Substitutions in a nanobody against a bacterial helix-turn-helix protein

The target is a bacterial helix-turn-helix domain-containing protein, or possibly one domain of it. The site comprises strands, an adjoining loop and nearby helical residues.

Target sequence: MNMKISQDMKRKFALVNALSKTEKPSLQDLHKATNIPESTIKRQLAALRDEFGMNILFVRESTGERGATGYYMLTDWGILDRSSFLNRYGKL

Starting binder, a 116-residue nanobody (VHH): QLQLVESGGGLVQAGGSMRLSCAASGSFSNYYIGWHRQAPGKQRELVAAIGNGKTYYDDSVKGRFTISRDNTKNTVYLQMNSLKVEDTAVYYCARIAETPDYDDYWGQGTQVTVSS

Predicted starting complex, target first:
Amino acid sequence: MNMKISQDMKRKFALVNALSKTEKPSLQDLHKATNIPESTIKRQLAALRDEFGMNILFVRESTGERGATGYYMLTDWGILDRSSFLNRYGKL
Amino acid sequence: QLQLVESGGGLVQAGGSMRLSCAASGSFSNYYIGWHRQAPGKQRELVAAIGNGKTYYDDSVKGRFTISRDNTKNTVYLQMNSLKVEDTAVYYCARIAETPDYDDYWGQGTQVTVSS
């Protein structure tokens, strides 16, 4: 596919793919799927929420502790259409 | 600090209905609130969530469970219909945030037992 998008947008779209294709992805799972450093992933998730209106929640599997084990869940695609996105960018 | 208290659990026969309540100590209009459940020997799993005008349901409960919110009573409800034995669990409500960088406060939970 010959696409002209920025490296920053490639990272964002790779994260969207990982969120849509990985069951209950932890931060480490997102890193493994995208090869994006974890601190960068956190910033890019914030950007996806802010710039695309995506709803990305962090679901904890245990109680009480900050930084506890959990996973990210994409519950609203915001301004992106899921089927169109996956058809065009699903292999990034 | 938001405190959440679950109520409404009990014993019900398969095919029956039950409504759970999650009462908050203060305003939660800006928060996502989730109902989770934990069956014996299983990990806690998110069942339904509500926030920002949106709802989420796990595939296992779609069409049978309904989450709703009453902001004037600071209460979130989970209406559970067509209950199955597999729905037996302790049910918890909790705030769901966007990042792991917050304190997580769960209630004691409410037991739901579905008998055949």

Residues are numbered sequentially along each chain. The target's strands present Asn55, Leu57, Phe58, Val59, Tyr72, Met73, Thr75 and Asp76, the loop carries Arg60, and the helices contribute Leu27, Lys42 and Arg49. All structures and effects on binding described here are computed, and none is measured in a laboratory. Each step alters the best design so far, called the working design, and its substitutions are kept only where stated.

1. Under the E98L substitution, interaction with the target is predicted to be favoured. Glu98, in the binder's CDR3, forms a salt bridge with target Arg49. Leucine gives that up, but keeps the backbone hydrogen bond and packing with Arg49 and also reaches target Leu57. Elsewhere, binder Asp101 gains a salt bridge to target Lys42, and binder Lys54 gains contacts with target Gly53 and Asn55. These additions plausibly outweigh the lost charge pair. E98L is carried forward.

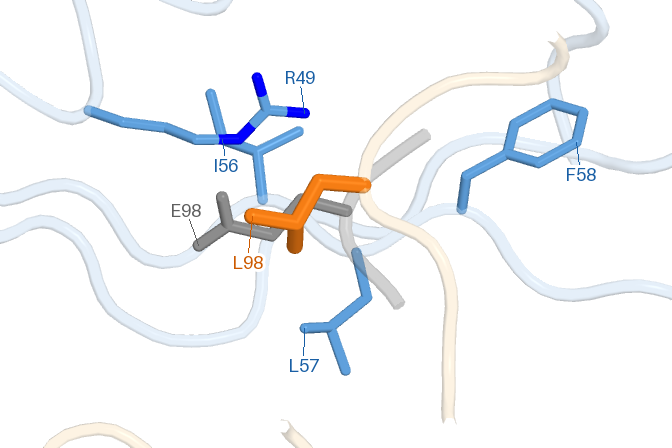
E98L with target Arg49, Leu57 and Phe58, showing the old side chain in gray, the new one in orange and target residues in blue. Dashes in these pictures mark polar contacts in a single prediction; the discussion ignores those that don't recur across predictions.

2. Think of T99F as a large downgrade to predicted binding. Thr99 in CDR3 only grazes target Phe58, Arg60 and Tyr72. With phenylalanine there, the binder cannot be placed reliably on the target, so no new contacts are available to explain the loss.

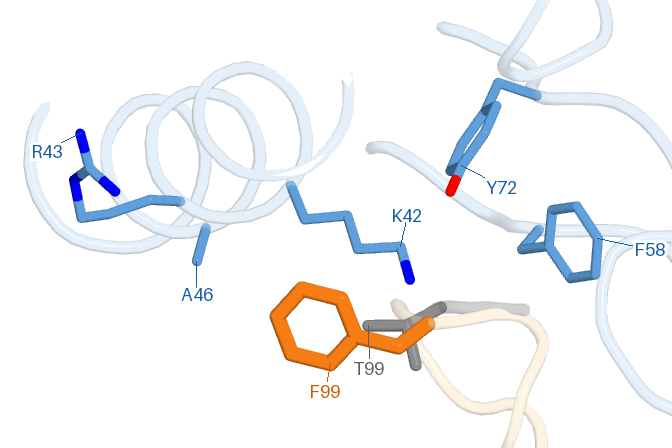
T99F with target Lys42, Ala46, Phe58 and Tyr72.

3. Against the working design, D101Y with D104K is predicted to make a far poorer binder. Of these CDR3 residues, Asp101 pairs with target Lys42 and Asp104 lies at the edge of target Arg60. The variant yields no dependable complex. Removing two acids and adding a lysine beside basic residues is probably unfavourable, although the substitutions are not separated here.

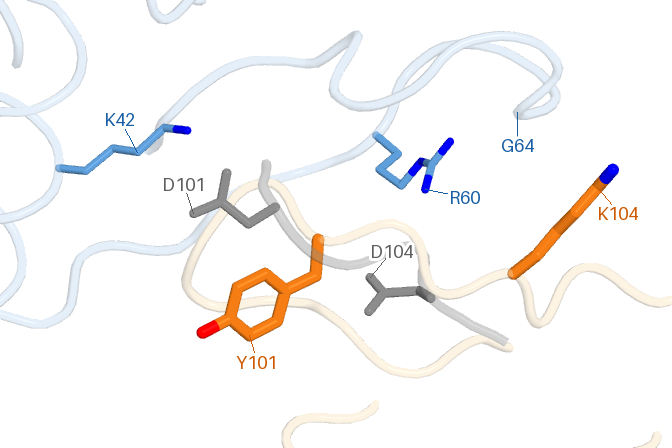
D101Y and D104K with target Lys42, Arg60 and Gly64.

4. Following T99W, modelled binding is reduced. Tryptophan rests against target Ala46, which threonine does not reach, and binder Arg44 gains contact with target Ser62. However, CDR3 loses the Asp101 salt bridge to Lys42, the Pro100 backbone hydrogen bond to Arg60 and the Leu98 contact with Leu57. The ring appears to be accommodated at its neighbours' expense. Size alone is not the explanation, since the smaller phenylalanine fares worse.

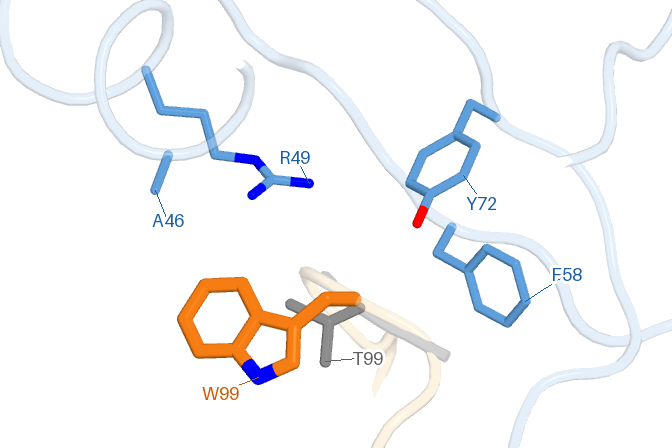
T99W with target Ala46, Arg49, Phe58 and Tyr72.

5. With D104S, computed binding is about equal to that of the working design. Asp104 makes only marginal contact with target Arg60, and serine is similarly peripheral to Arg60 and Gly64. The charge at this binder position therefore seems dispensable in this setting. The working design retains aspartate.

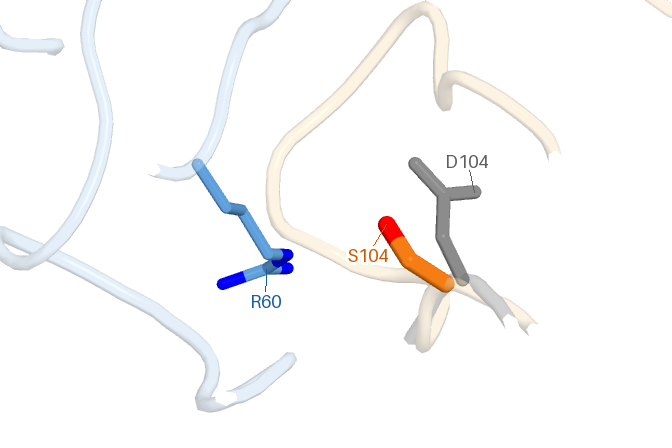
D104S with target Arg60.

6. Under Y32V, interaction with the target is expected to be essentially unaffected. Tyr32 in CDR1 hydrogen-bonds to target Asn55 and lies against both Asn55 and Leu57. Valine keeps only the Leu57 contact, which suggests that the interactions with Asn55 add little. The substitution is not adopted.

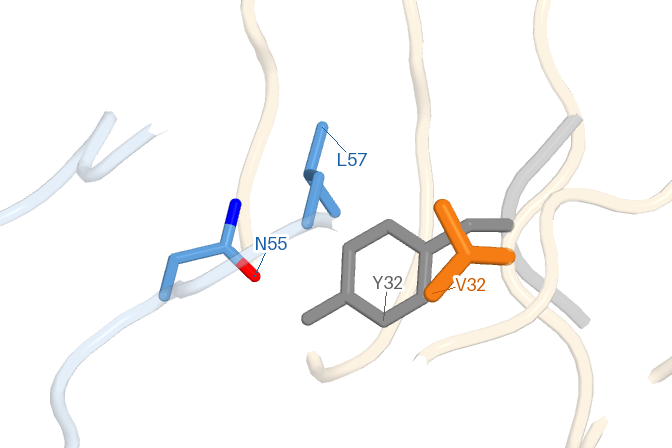
Y32V with target Asn55 and Leu57.

7. Y32L with D103T amounts to a predicted downgrade to binding. Leu32 loses target Asn55 and hardly reaches Leu57, which also loses its contact with binder Leu98. In CDR3, position 103 exchanges faint contacts with target Arg60 and Gly64 for a faint one with Glu65. Poorer coverage of Leu57 may be responsible, but so may the removal of an acid near Arg60.

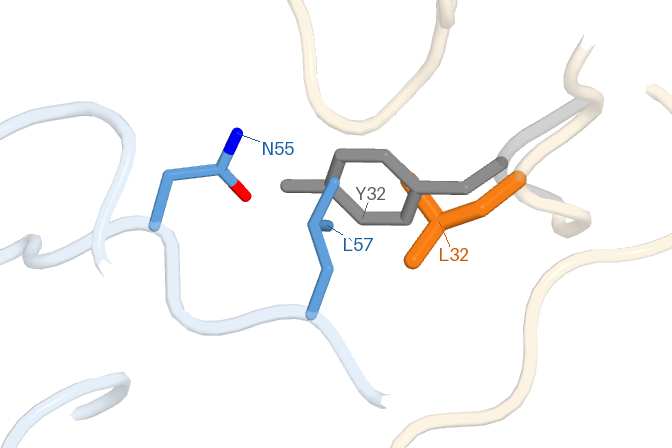
Y32L with target Asn55 and Leu57.

8. Relative to the working design, A49G is predicted to leave binding about the same. Ala49 in the binder's CDR2 just brushes target Leu57, and glycine makes no consistent contact. The methyl group apparently contributes little to the interface. Alanine stays in place.

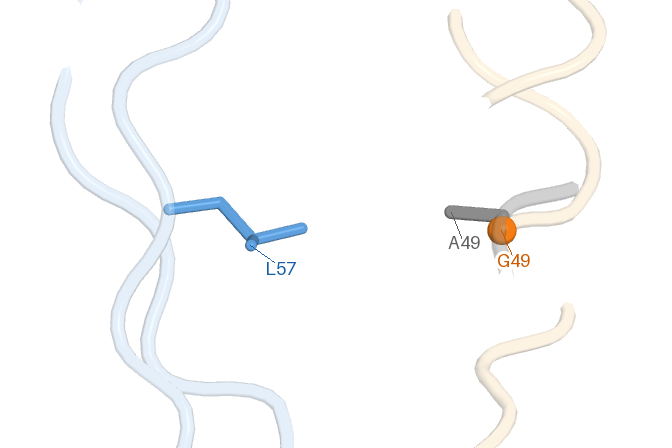
A49G with target Leu57.

9. After D101I and D104Y, computed binding to the target is reduced. Ile101 cannot form the salt bridge to target Lys42 and finds no other lasting partner. Tyr104 packs against target Arg60 more than aspartate does, but the backbone hydrogen bonds from binder Pro100 and Tyr102 to that arginine disappear, as does the Leu98 contact with target Leu57. The added packing seems a poor exchange for these interactions.

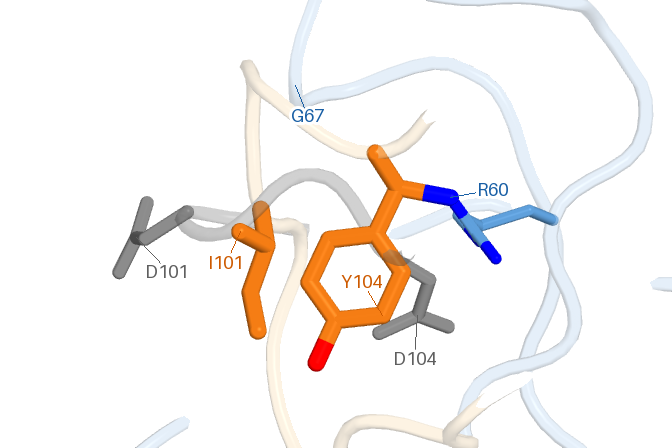
D104Y and D101I with target Arg60 and Gly67, with the old binder laid onto the new pose.

10. For Y56N with P100V, modelled binding is far worse than that of the working design. Tyr56 in CDR2 covers target Met73 and Thr75, whereas asparagine reaches only Thr75. Val100 keeps proline's contact with target Phe58 and adds Leu27, but its backbone hydrogen bond goes to Tyr72 instead of Arg60. Binder Leu98 also leaves target Leu57. Either the uncovered methionine or the loss of proline's restraint on CDR3 could account for the drop.

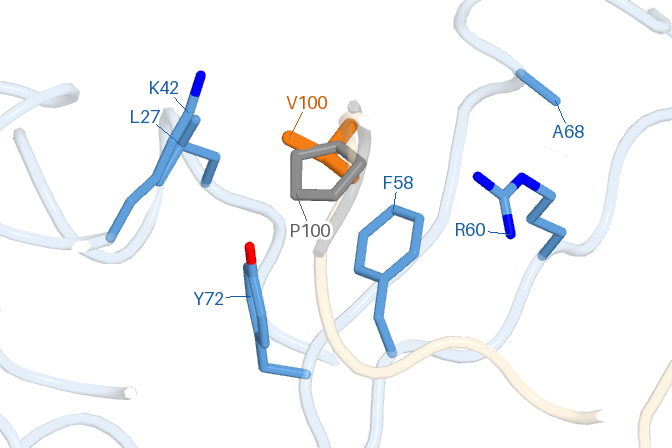
P100V with target Leu27, Phe58, Arg60 and Tyr72.

11. Under Y32N and D104T together, interaction is predicted to be favoured. Asn32 retains packing with target Leu57 and gives up Asn55, while Thr104 turns a marginal contact with target Arg60 into packing. Framework Arg44 also meets target Ser62. Binder Leu98 again loses Leu57, so that contact is evidently not required for an improvement. Neither substitution can be credited alone, and both enter the working design.

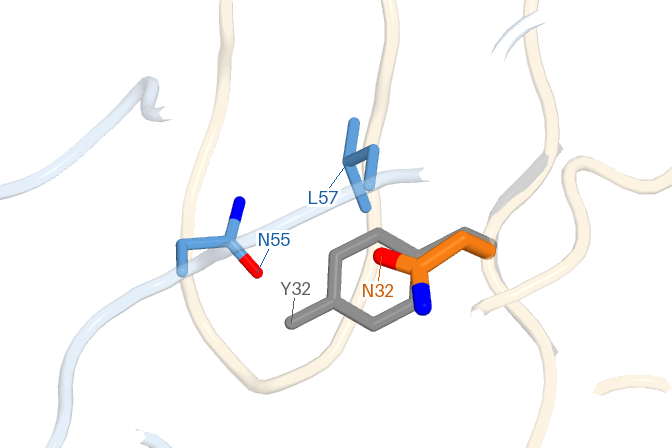
Y32N with target Asn55 and Leu57.

12. Think of L98E with T104G as a downgrade to modelled binding. Glu98 restores the original salt bridge to target Arg49, and Gly104 replaces packing against Arg60 with a backbone hydrogen bond to target Gly64. Binder Asp101 loses its salt bridge to Lys42, and binder Arg44 leaves Ser62. Together with step 1, this suggests that glutamate at 98 engages Arg49 at the cost of the Lys42 pairing, although a more flexible glycine may also contribute.

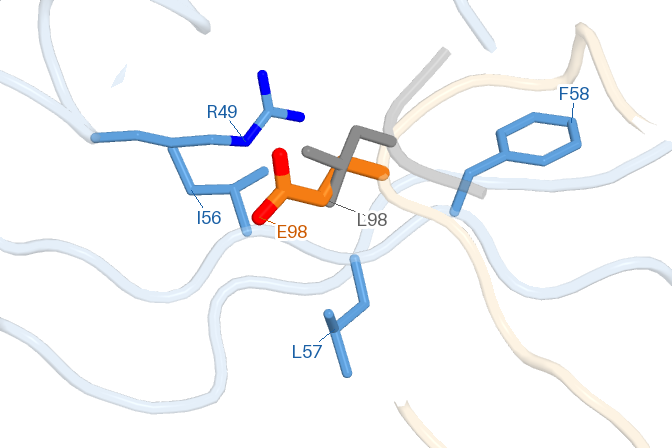
L98E with target Arg49, Leu57 and Phe58.

13. Against the updated working design, T99F is predicted to give a far poorer binder. Thr99 is still only in light contact with target Phe58 and Tyr72, and phenylalanine again leaves the binder without a reliable placement. The intervening changes at binder positions 32 and 104 do not make the ring acceptable.

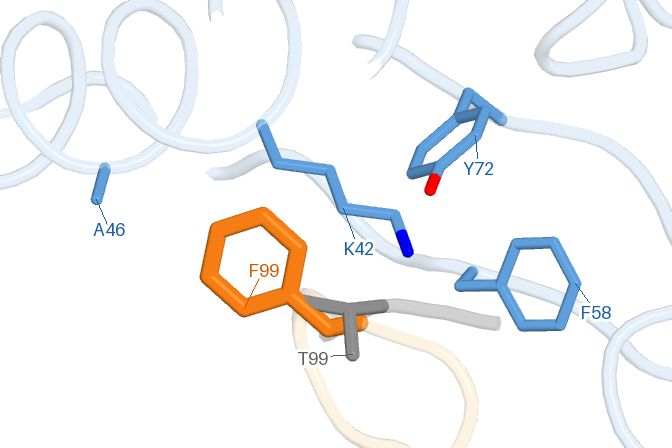
T99F with target Lys42, Ala46, Phe58 and Tyr72.

14. Following T99D and Y102D, predicted binding is enhanced. Asp99 settles against target Lys42, where threonine has no close partner, and Asp102 preserves tyrosine's backbone hydrogen bond to target Arg60. Binder Ala97 gains packing with Phe58, and binder Arg44 moves from Ser62 to Glu61, forming a hydrogen bond between backbones. Binder Lys54 and Thr104 lose packing with Asn55 and Arg60, respectively. A more acidic CDR3 plausibly complements this basic surface, although neither new aspartate forms a salt bridge. Both substitutions are carried forward.

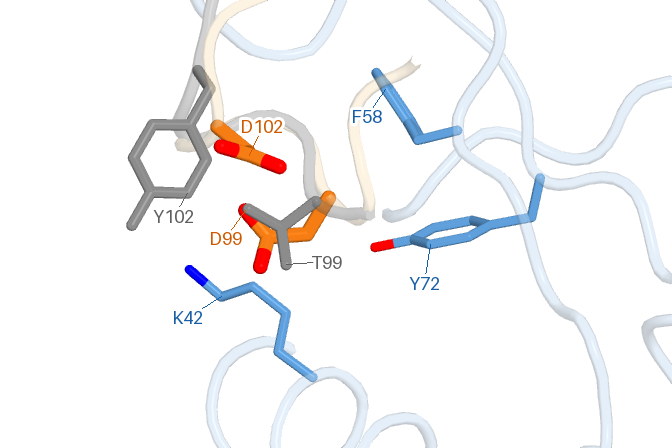
T99D and Y102D with target Lys42, Phe58 and Tyr72.

15. With I96F and D102E, binding is expected to be worse than that of the working design. In CDR3, Phe96 extends isoleucine's contact with target Leu57 to Val59, and Glu102 keeps the backbone bond to Arg60. Binder Asn32 gains a hydrogen bond to Asn55. However, binder Ala97 loses both its backbone pairing and its packing with target Phe58, and framework Trp106 leaves target Thr63. The ring may push CDR3 off the strand, but its effect is not isolated.

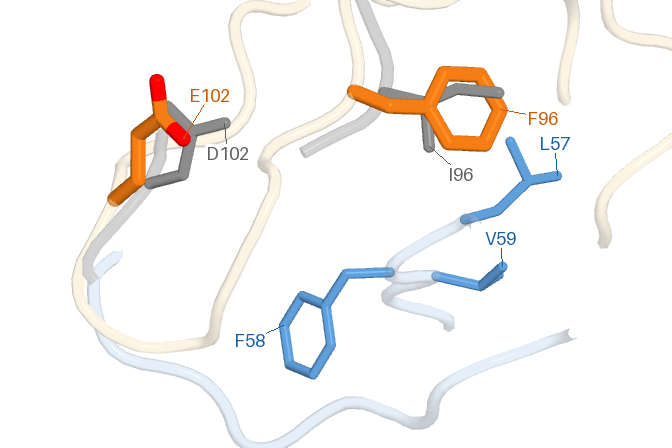
I96F and D102E with target Leu57, Phe58 and Val59.

16. Under D101Y, interaction with the target is predicted to be strongly disfavoured. The salt bridge to target Lys42 gives way to glancing tyrosine contacts with Lys42 and Arg60, and renewed packing of binder Lys54 against Asn55 does not compensate. This step isolates position 101 and supports the inference that losing its charge pair also matters in steps 3 and 9.

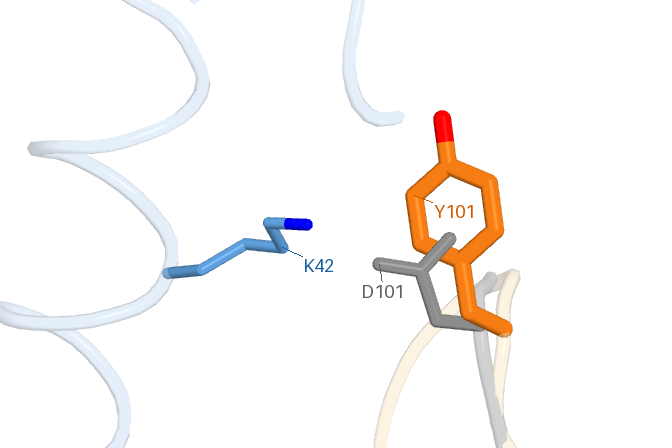
D101Y with target Lys42.

17. P100S with T104P represents a large downgrade to computed binding. Ser100 keeps the contact with target Phe58 and the backbone bond to Arg60, but loses Leu27, which proline reaches in the working design. Thr104 now hydrogen-bonds to target Arg60, whereas Pro104 only packs against it. The framework loses packing with target Glu61 and Thr63. Removing one proline and introducing another may distort CDR3, and the share of each is unknown.

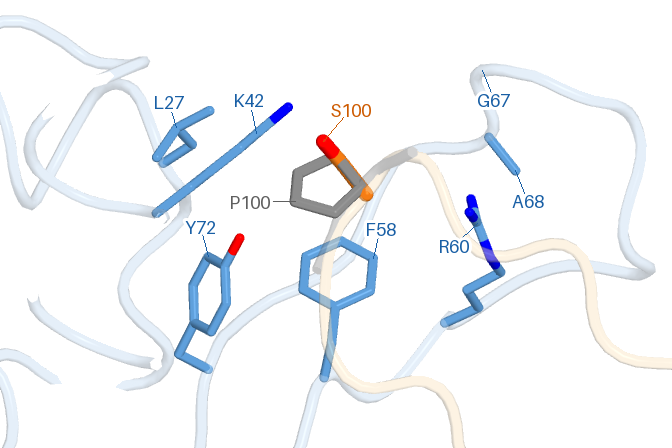
P100S with target Leu27, Phe58 and Arg60.

The best design overall comes from step 14 and carries Y32N, E98L, T99D, Y102D and D104T. It is predicted to bind far better than the starting design, and its interface is modelled with confidence.

Final sequence: QLQLVESGGGLVQAGGSMRLSCAASGSFSNYNIGWHRQAPGKQRELVAAIGNGKTYYDDSVKGRFTISRDNTKNTVYLQMNSLKVEDTAVYYCARIALDPDDDTYWGQGTQVTVSS

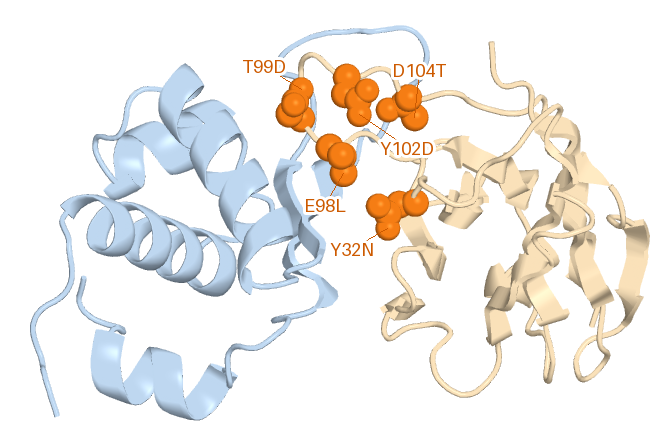
The final complex, with the target in pale blue, the binder in pale orange and the side chains that differ from the start as orange spheres.

The predictions favour a binder whose CDR3 backbone holds the target through hydrogen bonds: Ala97 to Phe58, Leu98 to Arg49, and Pro100 and Asp102 to Arg60. The preferred nonpolar side chains in this loop are isoleucine at 96 against target Leu57, leucine rather than glutamate at 98, and proline at 100 against target Leu27 and Phe58. The clearest charge preference is for aspartate at 101, paired with target Lys42. Aspartates at 99 and 102 are favoured as a pair, as are asparagine at 32 and threonine at 104. Binder Tyr56 covers target Met73 and Thr75, while the contacts of binder Lys54 with Asp76 and binder Leu46 with Val59 persist but are untested.

The predictions argue against aromatic rings at binder position 99 and against removing the acid at 101. Replacing Pro100 or Tyr56 and enlarging Ile96 also look unfavourable, though only from combined substitutions. Added side-chain packing generally does not improve predicted binding when it costs CDR3 its backbone hydrogen bonds or its salt bridge to target Lys42.